Substitutions in a minibinder against a putative pre-16S rRNA nuclease

The target is a putative pre-16S rRNA nuclease from Betaproteobacteria.

Target sequence: MSPPADVPAHFQTFLAFDFGLKRTGVATGNRLLRTATPQATIRAEGEARLAAAADRVKQWEPDALVVGVPFHPDGASHDNTARARKFARQLRGRCALPVYEVDERYSTTEALASGARDADAGAACIILEQFLRSLP

Starting binder sequence: MTRREREGYAELRQLDTLMTQLRAAAEEEEAAGRLSPEAIAAVERHMRGMQRRYRQVMRELAQ

This is the structural model for those sequences.
């Protein structure tokens, strides 16, 4: 997985989302510890999902956001590829923060090592920990 | 003790551990001169987020 481009060195805290139509996993983390902590899953759709995500951003005041983007193993678009990218654009507009996209093909490959108990929260943690490990 | 109560106490322990670890890591980096003012502010914001969540969980357990 390629590291995200141009993440400022002073960015320390991040909030990650594992987008889903009905459930969106959430994780928080920081650059010093490079570990992710699961947060309560957002159980909402449409505008309510975006509003709930924005509330989490207000609660945690991260420097940037991270959104997992699913693809088929061969790189073809997943059913949720476009929806995840739309969610990322909506977050950027609503929260006025940078949003980094993480290709879930590589993050998903490492999911088995996490030991996570909640699949939604576990996936968000894996996405965020992959992102954090890619940072200098 | 209910499942909700067990999960709440587990989250409080997790938050306490994370705050302790982050504070220690930040103190080391700051003492070494490796944190910019912007990075220090970012760590403090994250600490406040954890403190807010800690208080929220405490309130929920008291109900």
């Amino acid at each position: 997985m390629s590291p995200p481009a141009d993440v400022p060195a002073h960015f320390q805290t991040f909030l990650a989302f594992d987008f889903g139509l009905k459930r969106t996993g959430v994780a928080t983390g920081n650059r010093l510890l490079r570990t992710a902590t699961p947060q309560a899953t957002i159980r909402a759709e449409g505008e309510a999902r975006l509003a709930a995500a924005a509330d989490r951003v207000k609660q945690w005041e991260p420097d940037a956001l991270v959104v997992g983007v699913p693809f088929h193993p061969d790189g073809a678009s997943h059913d949720n590829t476009a929806r995840a990218r739309k969610f990322a654009r909506q977050l950027r507009g609503r929260c006025a923060l940078p949003v980094y996209e993480v290709d879930e093909r590589y993050s998903t490959t490492e999911a088995l090592a996490s030991g996570a108990r909640d699949a939604d929260a576990g996936a968000a943690c894996i996405i965020l920990e992959q992102f954090l490990r890619s940072l200098p | 003790m209910t499942r909700r109560e067990r999960e709440g106490y587990a989250e409080l322990r997790q938050l306490d551990t994370l705050m302790t670890q982050l504070r220690a890591a930040a103190e080391e980096e700051e003492a070494a001169g490796r944190l910019s003012p912007e990075a220090i502010a970012a760590v403090e914001r994250h600490m406040r987020g954890m403190q807010r969540r800690y208080r929220q969980v405490m309130r929920e357990l008291a109900q």

All structures and binding effects described here are computed predictions, and none has been measured.

Step 1. Problem: Ala39, in the binder's second helix, rests against the target's loop residues His10 and Gln12. Would the Ala39Asn variant be a stronger or a weaker candidate for binding? Solution: Weaker, the prediction suggests. Asn39 meets the same residues without adding a hydrogen bond, so a larger, polar side chain probably brings a cost with no return. The starting design remains the baseline.

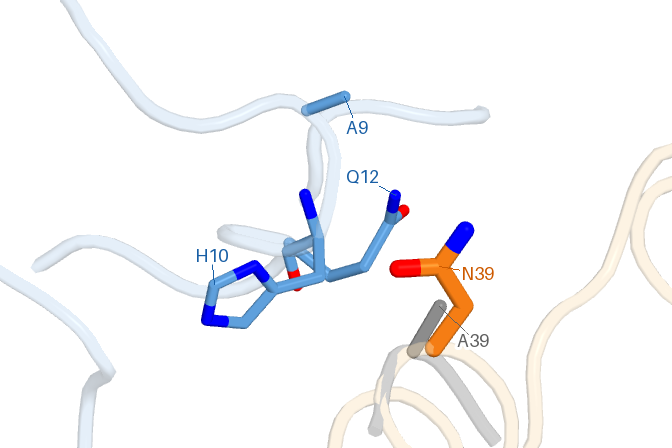
Ala39Asn beside target Ala9, His10 and Gln12, with the old side chain in gray, the new one in orange and target residues in blue. Only one of the repeated predictions is pictured each time, with dashes for its possible hydrogen bonds; the discussion ignores those that don't recur across predictions.

Step 2. Problem: Arg52, in the binder's second helix, forms a hydrogen bond to the backbone of target Gln59 and a salt bridge with target Glu61. Gain, loss or no change from Arg52Leu? Solution: No change is predicted. Leu52 makes no lasting contact with the target, which suggests that the arginine's bonds add little, perhaps because water competes for them. The baseline keeps Arg52.

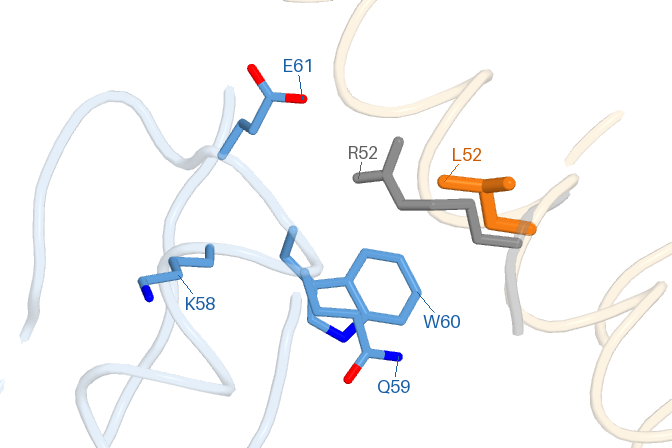
Arg52Leu with target Lys58, Gln59, Trp60 and Glu61.

Step 3. Problem: Arg48, also in the binder's second helix, has no regular partner on the target. Does Arg48Lys weaken the interaction? Solution: No, the modelled interaction is essentially unaffected. Lys48 keeps the positive charge and likewise finds no partner, so there appears to be little to gain or lose. The substitution is not kept.

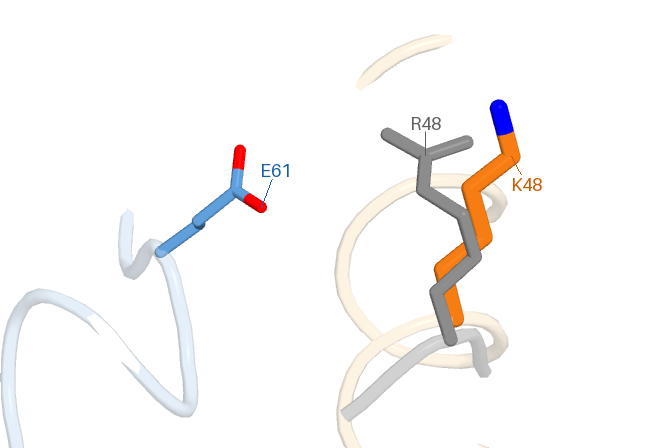
Arg48Lys with target Glu61.

Step 4. Problem: His46, in the binder's second helix, lies against target Thr13, Asn30 and Trp60. Should we expect His46Gln to boost binding? Solution: No, expect a decline. Gln46 holds on to Thr13 alone, and a new contact between binder Glu29 and target Leu32 does not compensate. The flat histidine ring probably fits between the target's strand residues and Trp60 better than a flexible amide does. His46 stays.

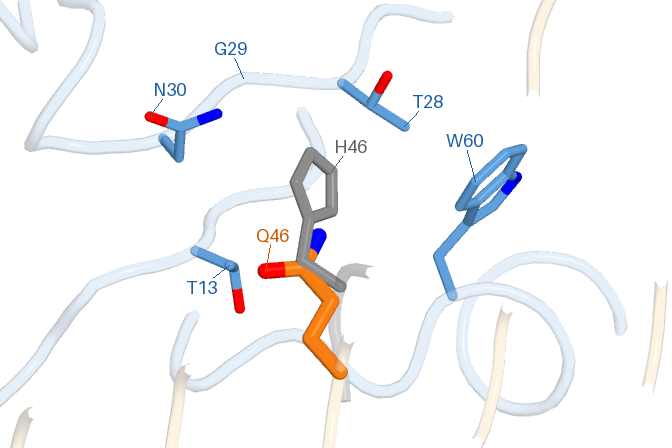
His46Gln among target Thr13, Thr28, Gly29, Asn30 and Trp60.

Step 5. Problem: Met50, a turn further along the same binder helix, leans on Trp60 in a target helix. Will the target be bound less tightly after Met50Gln? Solution: Yes, less tightly, according to the prediction. Gln50 still reaches Trp60, so the difference probably lies in chemistry: a polar amide is harder to strip of water and bury against an aromatic ring than methionine is. Met50 stays.

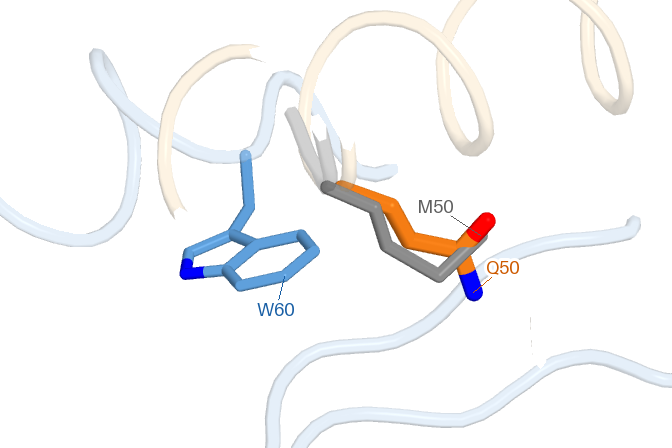
Met50Gln beside target Trp60.

Step 6. Problem: Arg45, in the binder's second helix, forms a salt bridge with Asp63 in a target loop. Does Arg45Ala make this a better binder? Solution: No, it is predicted to be a far worse one. Ala45 only grazes target Trp60 and Glu61, and the bridge to Asp63 is gone. Binder Arg48 now pairs with Glu61 without rescuing the design, which suggests that Asp63 is the more valuable acidic partner. The baseline keeps Arg45.

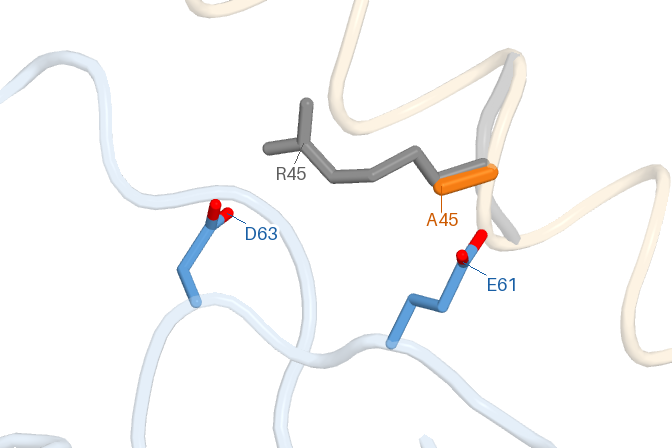
Arg45Ala with target Glu61 and Asp63.

Step 7. Problem: Leu18, in the binder's first helix, presses against Thr37 on a target strand. Would the Leu18Val variant be a stronger or a weaker candidate? Solution: Stronger, by the prediction. Val18 only brushes target Leu33 and Thr37, while target Asn30 trades its contact with binder His46 for one with binder Leu22. The shorter side chain may let the helices settle differently, though the contacts do not clearly explain the gain. Leu18Val joins the baseline.

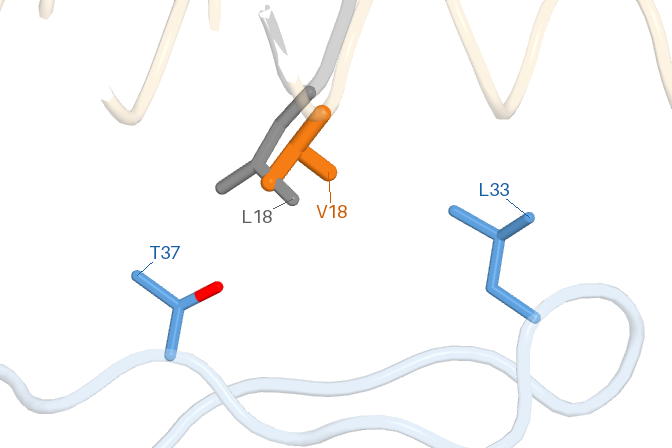
Leu18Val with target Leu33 and Thr37.

Step 8. Problem: Gln21, in the binder's first helix, sits against Leu33 in a target loop. Gain, loss or no change from Gln21Lys? Solution: No change in computed binding. Lys21 keeps the Leu33 contact, although binder Ala25 slips off target Leu32. The carbon stem of either side chain can presumably cover the leucine, whatever group it ends in. Gln21 is retained.

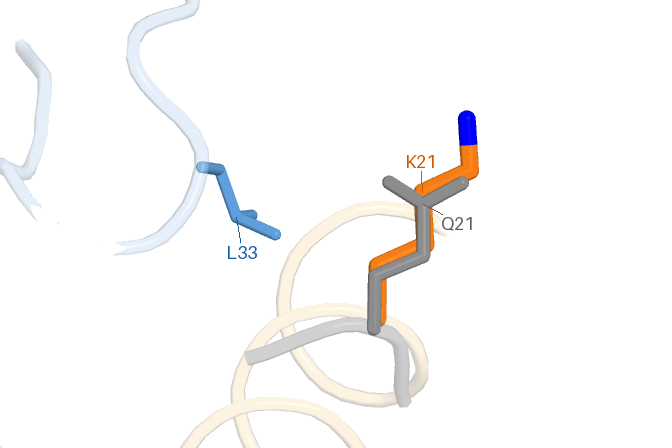
Gln21Lys beside target Leu33.

Step 9. Problem: Ala26, in the binder's first helix, makes only glancing contact with target Leu32. Does Ala26Glu weaken the interaction? Solution: No, the predicted interaction is much the same. Glu26 touches Leu32 just as lightly, and its charge can probably stay in water at the rim of the interface. The baseline is unchanged.

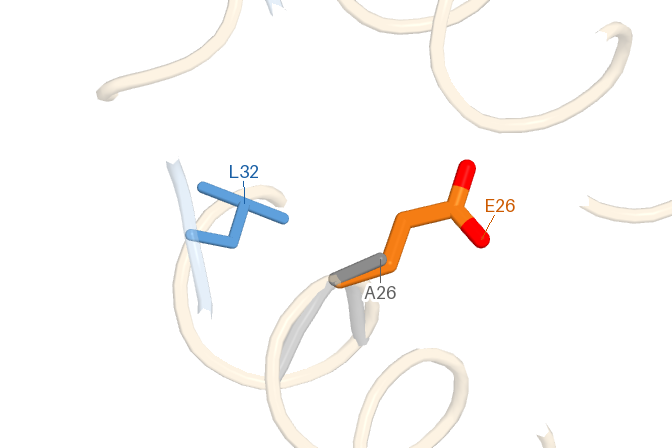
Ala26Glu near target Leu32.

Step 10. Problem: In the baseline carrying Val18, binder His46 contacts target Thr13 and Trp60. Should we expect His46Gln to boost binding in this setting? Solution: No, expect a decline again. Gln46 keeps Thr13 and forms hydrogen bonds to target Asn30 and the backbone of target Gly29, but it leaves Trp60. Binder Leu22 also loses Asn30, and binder Val43 loses target Gln12. The added bonds apparently cannot replace the packing that histidine supports, and His46 stays.

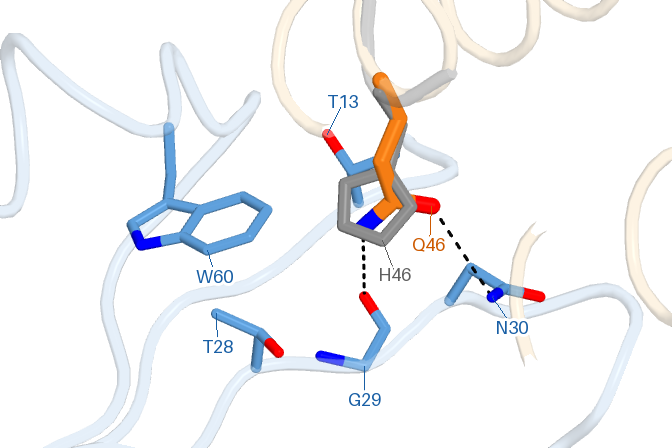
His46Gln in the Val18 binder, with target Thr13, Thr28, Gly29, Asn30 and Trp60.

Step 11. Problem: In the current baseline, binder Arg52 donates a hydrogen bond to the backbone of target Gln59. Will the target be bound less tightly after Arg52Ser? Solution: No, about equally tightly in the model. Ser52 has no persistent contact with the target. Since both leucine and serine can stand in for arginine, this position seems to contribute little. The substitution is not carried forward.

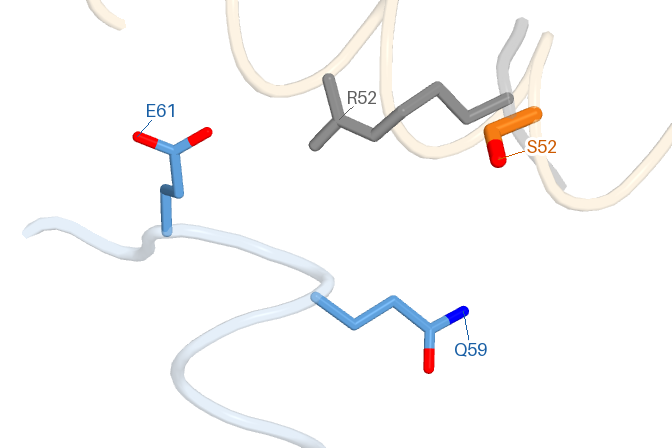
Arg52Ser with target Gln59 and Glu61.

Step 12. Problem: Glu7, early in the binder's first helix, has no sustained contact with the target. Does Glu7Val make this a better binder? Solution: No, it is predicted to be about the same. Val7 does not engage the target either, which is probably why exchanging a charge for a hydrophobic group matters so little. Glu7 remains.

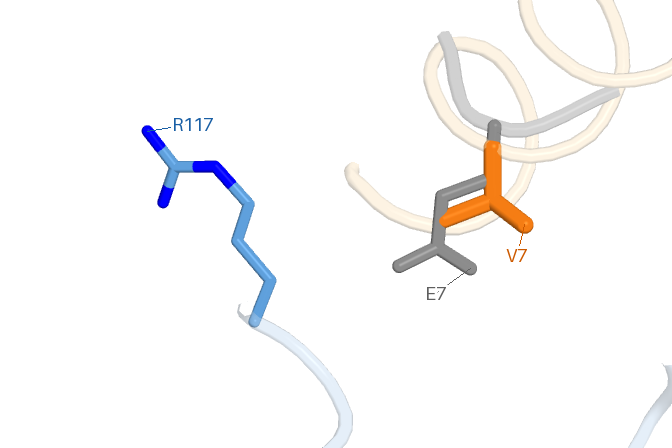
Glu7Val with target Arg117.

Step 13. Problem: Met50, in the binder's second helix, still lies against target Trp60. Would the Met50Trp variant be a stronger or a weaker candidate? Solution: Much weaker, the prediction indicates. Trp50 keeps the Trp60 contact, but the interface shifts around it. Binder His46 picks up target Thr28 and Gly29, binder Leu35 replaces Ala25 against target Leu32, and binder Val43 leaves target Gln12. The rigid, bulky ring probably forces a poorer overall fit. The baseline keeps Met50.

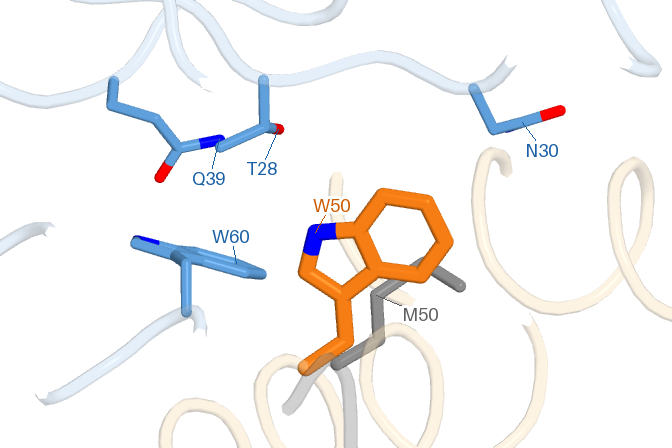
Met50Trp among target Thr28, Asn30, Gln39 and Trp60.

Step 14. Problem: Glu38, near the start of the binder's second helix, rests on target His10. Gain, loss or no change from Glu38Ala? Solution: No change is expected. Ala38 still contacts His10, so the part of the residue nearest the backbone seems sufficient and the acidic tip dispensable. The baseline stays as it is.

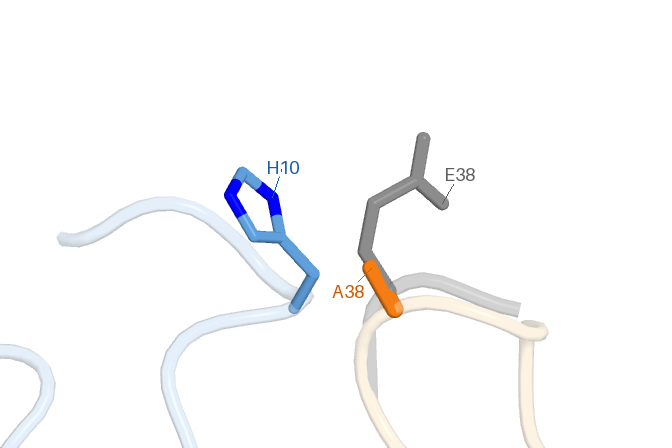
Glu38Ala beside target His10.

Step 15. Problem: Ala42, in the binder's second helix, sits against Gln12 in a target loop. Does Ala42Arg weaken the interaction? Solution: No, the modelled interaction tightens. Arg42 keeps Gln12, forms a hydrogen bond to target His10, and lies against target Asp63 in a salt bridge. Binder Arg45 gains a hydrogen bond to the backbone of target Glu61, and binder Leu35 takes over from Ala25 at target Leu32. Arginine's reach and charge probably help by linking the binder to both the His10 and Asp63 loops. Ala42Arg joins Leu18Val in the baseline.

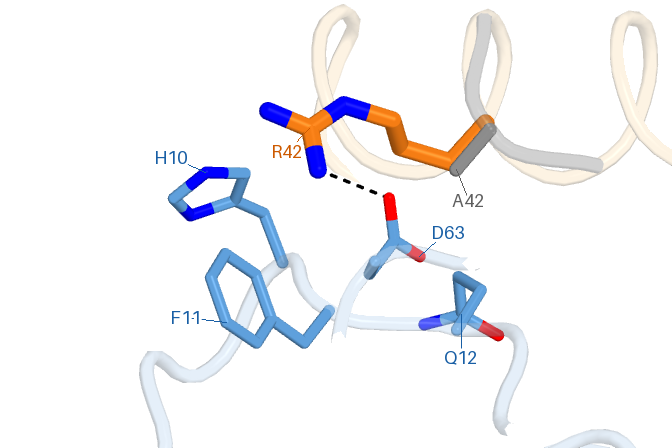
Ala42Arg with target His10, Phe11, Gln12 and Asp63.

Step 16. Problem: Binder Arg42 now engages target His10, Gln12 and Asp63. Should we expect Arg42Val to boost binding? Solution: No, expect a steep decline. The variant cannot be placed reliably on the target, so its contacts are unknown. Valine cannot supply arginine's polar bonds, but neither can alanine, so its branching close to the backbone may also crowd the site or strain the helix. Arg42 stays.

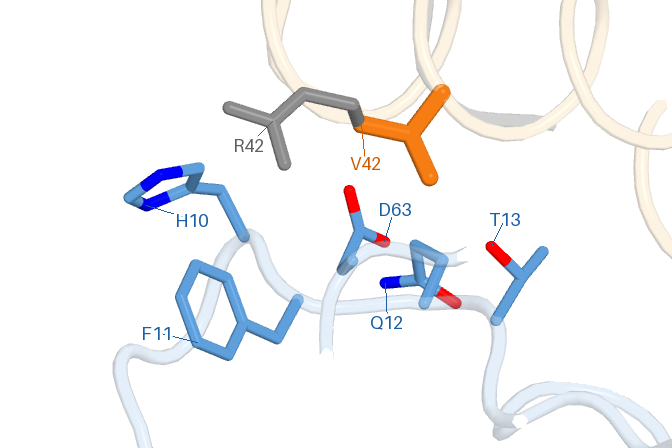
Arg42Val with target His10, Phe11, Gln12, Thr13 and Asp63.

Step 17. Problem: Ser36, in the loop between the binder's helices, just skims target His10. Will the target be bound less tightly after Ser36Ala? Solution: No, about equally tightly, as computed. Ala36 has no stable contact with the target, while binder Val43 gains one with target Leu32. The serine hydroxyl appears to add little, and the substitution is not kept.

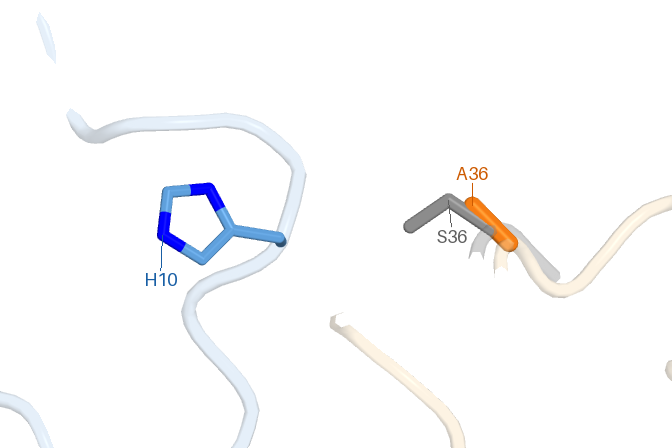
Ser36Ala near target His10.

The best design of the series carries Leu18Val+Ala42Arg. It is predicted to bind far better than the starting design, and its interface is modelled with confidence.

Final binder sequence: MTRREREGYAELRQLDTVMTQLRAAAEEEEAAGRLSPEAIARVERHMRGMQRRYRQVMRELAQ

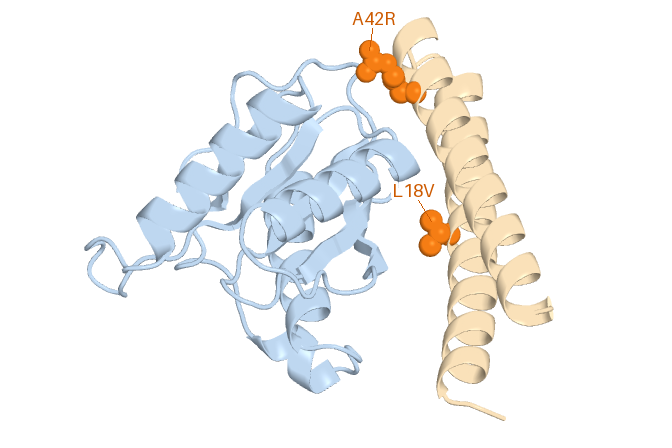
The whole final complex, with the target in pale blue, the binder in pale orange and the Leu18Val+Ala42Arg side chains as orange spheres.

The predictions favor a binder whose second helix carries most of the interface. They favor long, positively charged side chains at binder positions 42 and 45, where arginines pair with target Asp63 and form hydrogen bonds to target His10 and the Glu61 backbone. Against target Trp60, they prefer the histidine ring at binder position 46 and flexible, nonpolar methionine at 50. Small Ala39 suits the surface formed by target His10 and Gln12. In the binder's first helix, which lies along target Leu32, Leu33 and Thr37, valine is preferred to leucine at position 18.

The binder substitutions to avoid, on these predictions, are asparagine at 39, glutamine at 46 or 50, and especially valine at 42, alanine at 45 and tryptophan at 50. Those tried at binder positions 7, 21, 26, 36, 38, 48 and 52 make little predicted difference, even where a salt bridge to target Glu61 disappears. Positive charge therefore seems best directed at target Asp63, alongside a snug, uncrowded fit around target Trp60.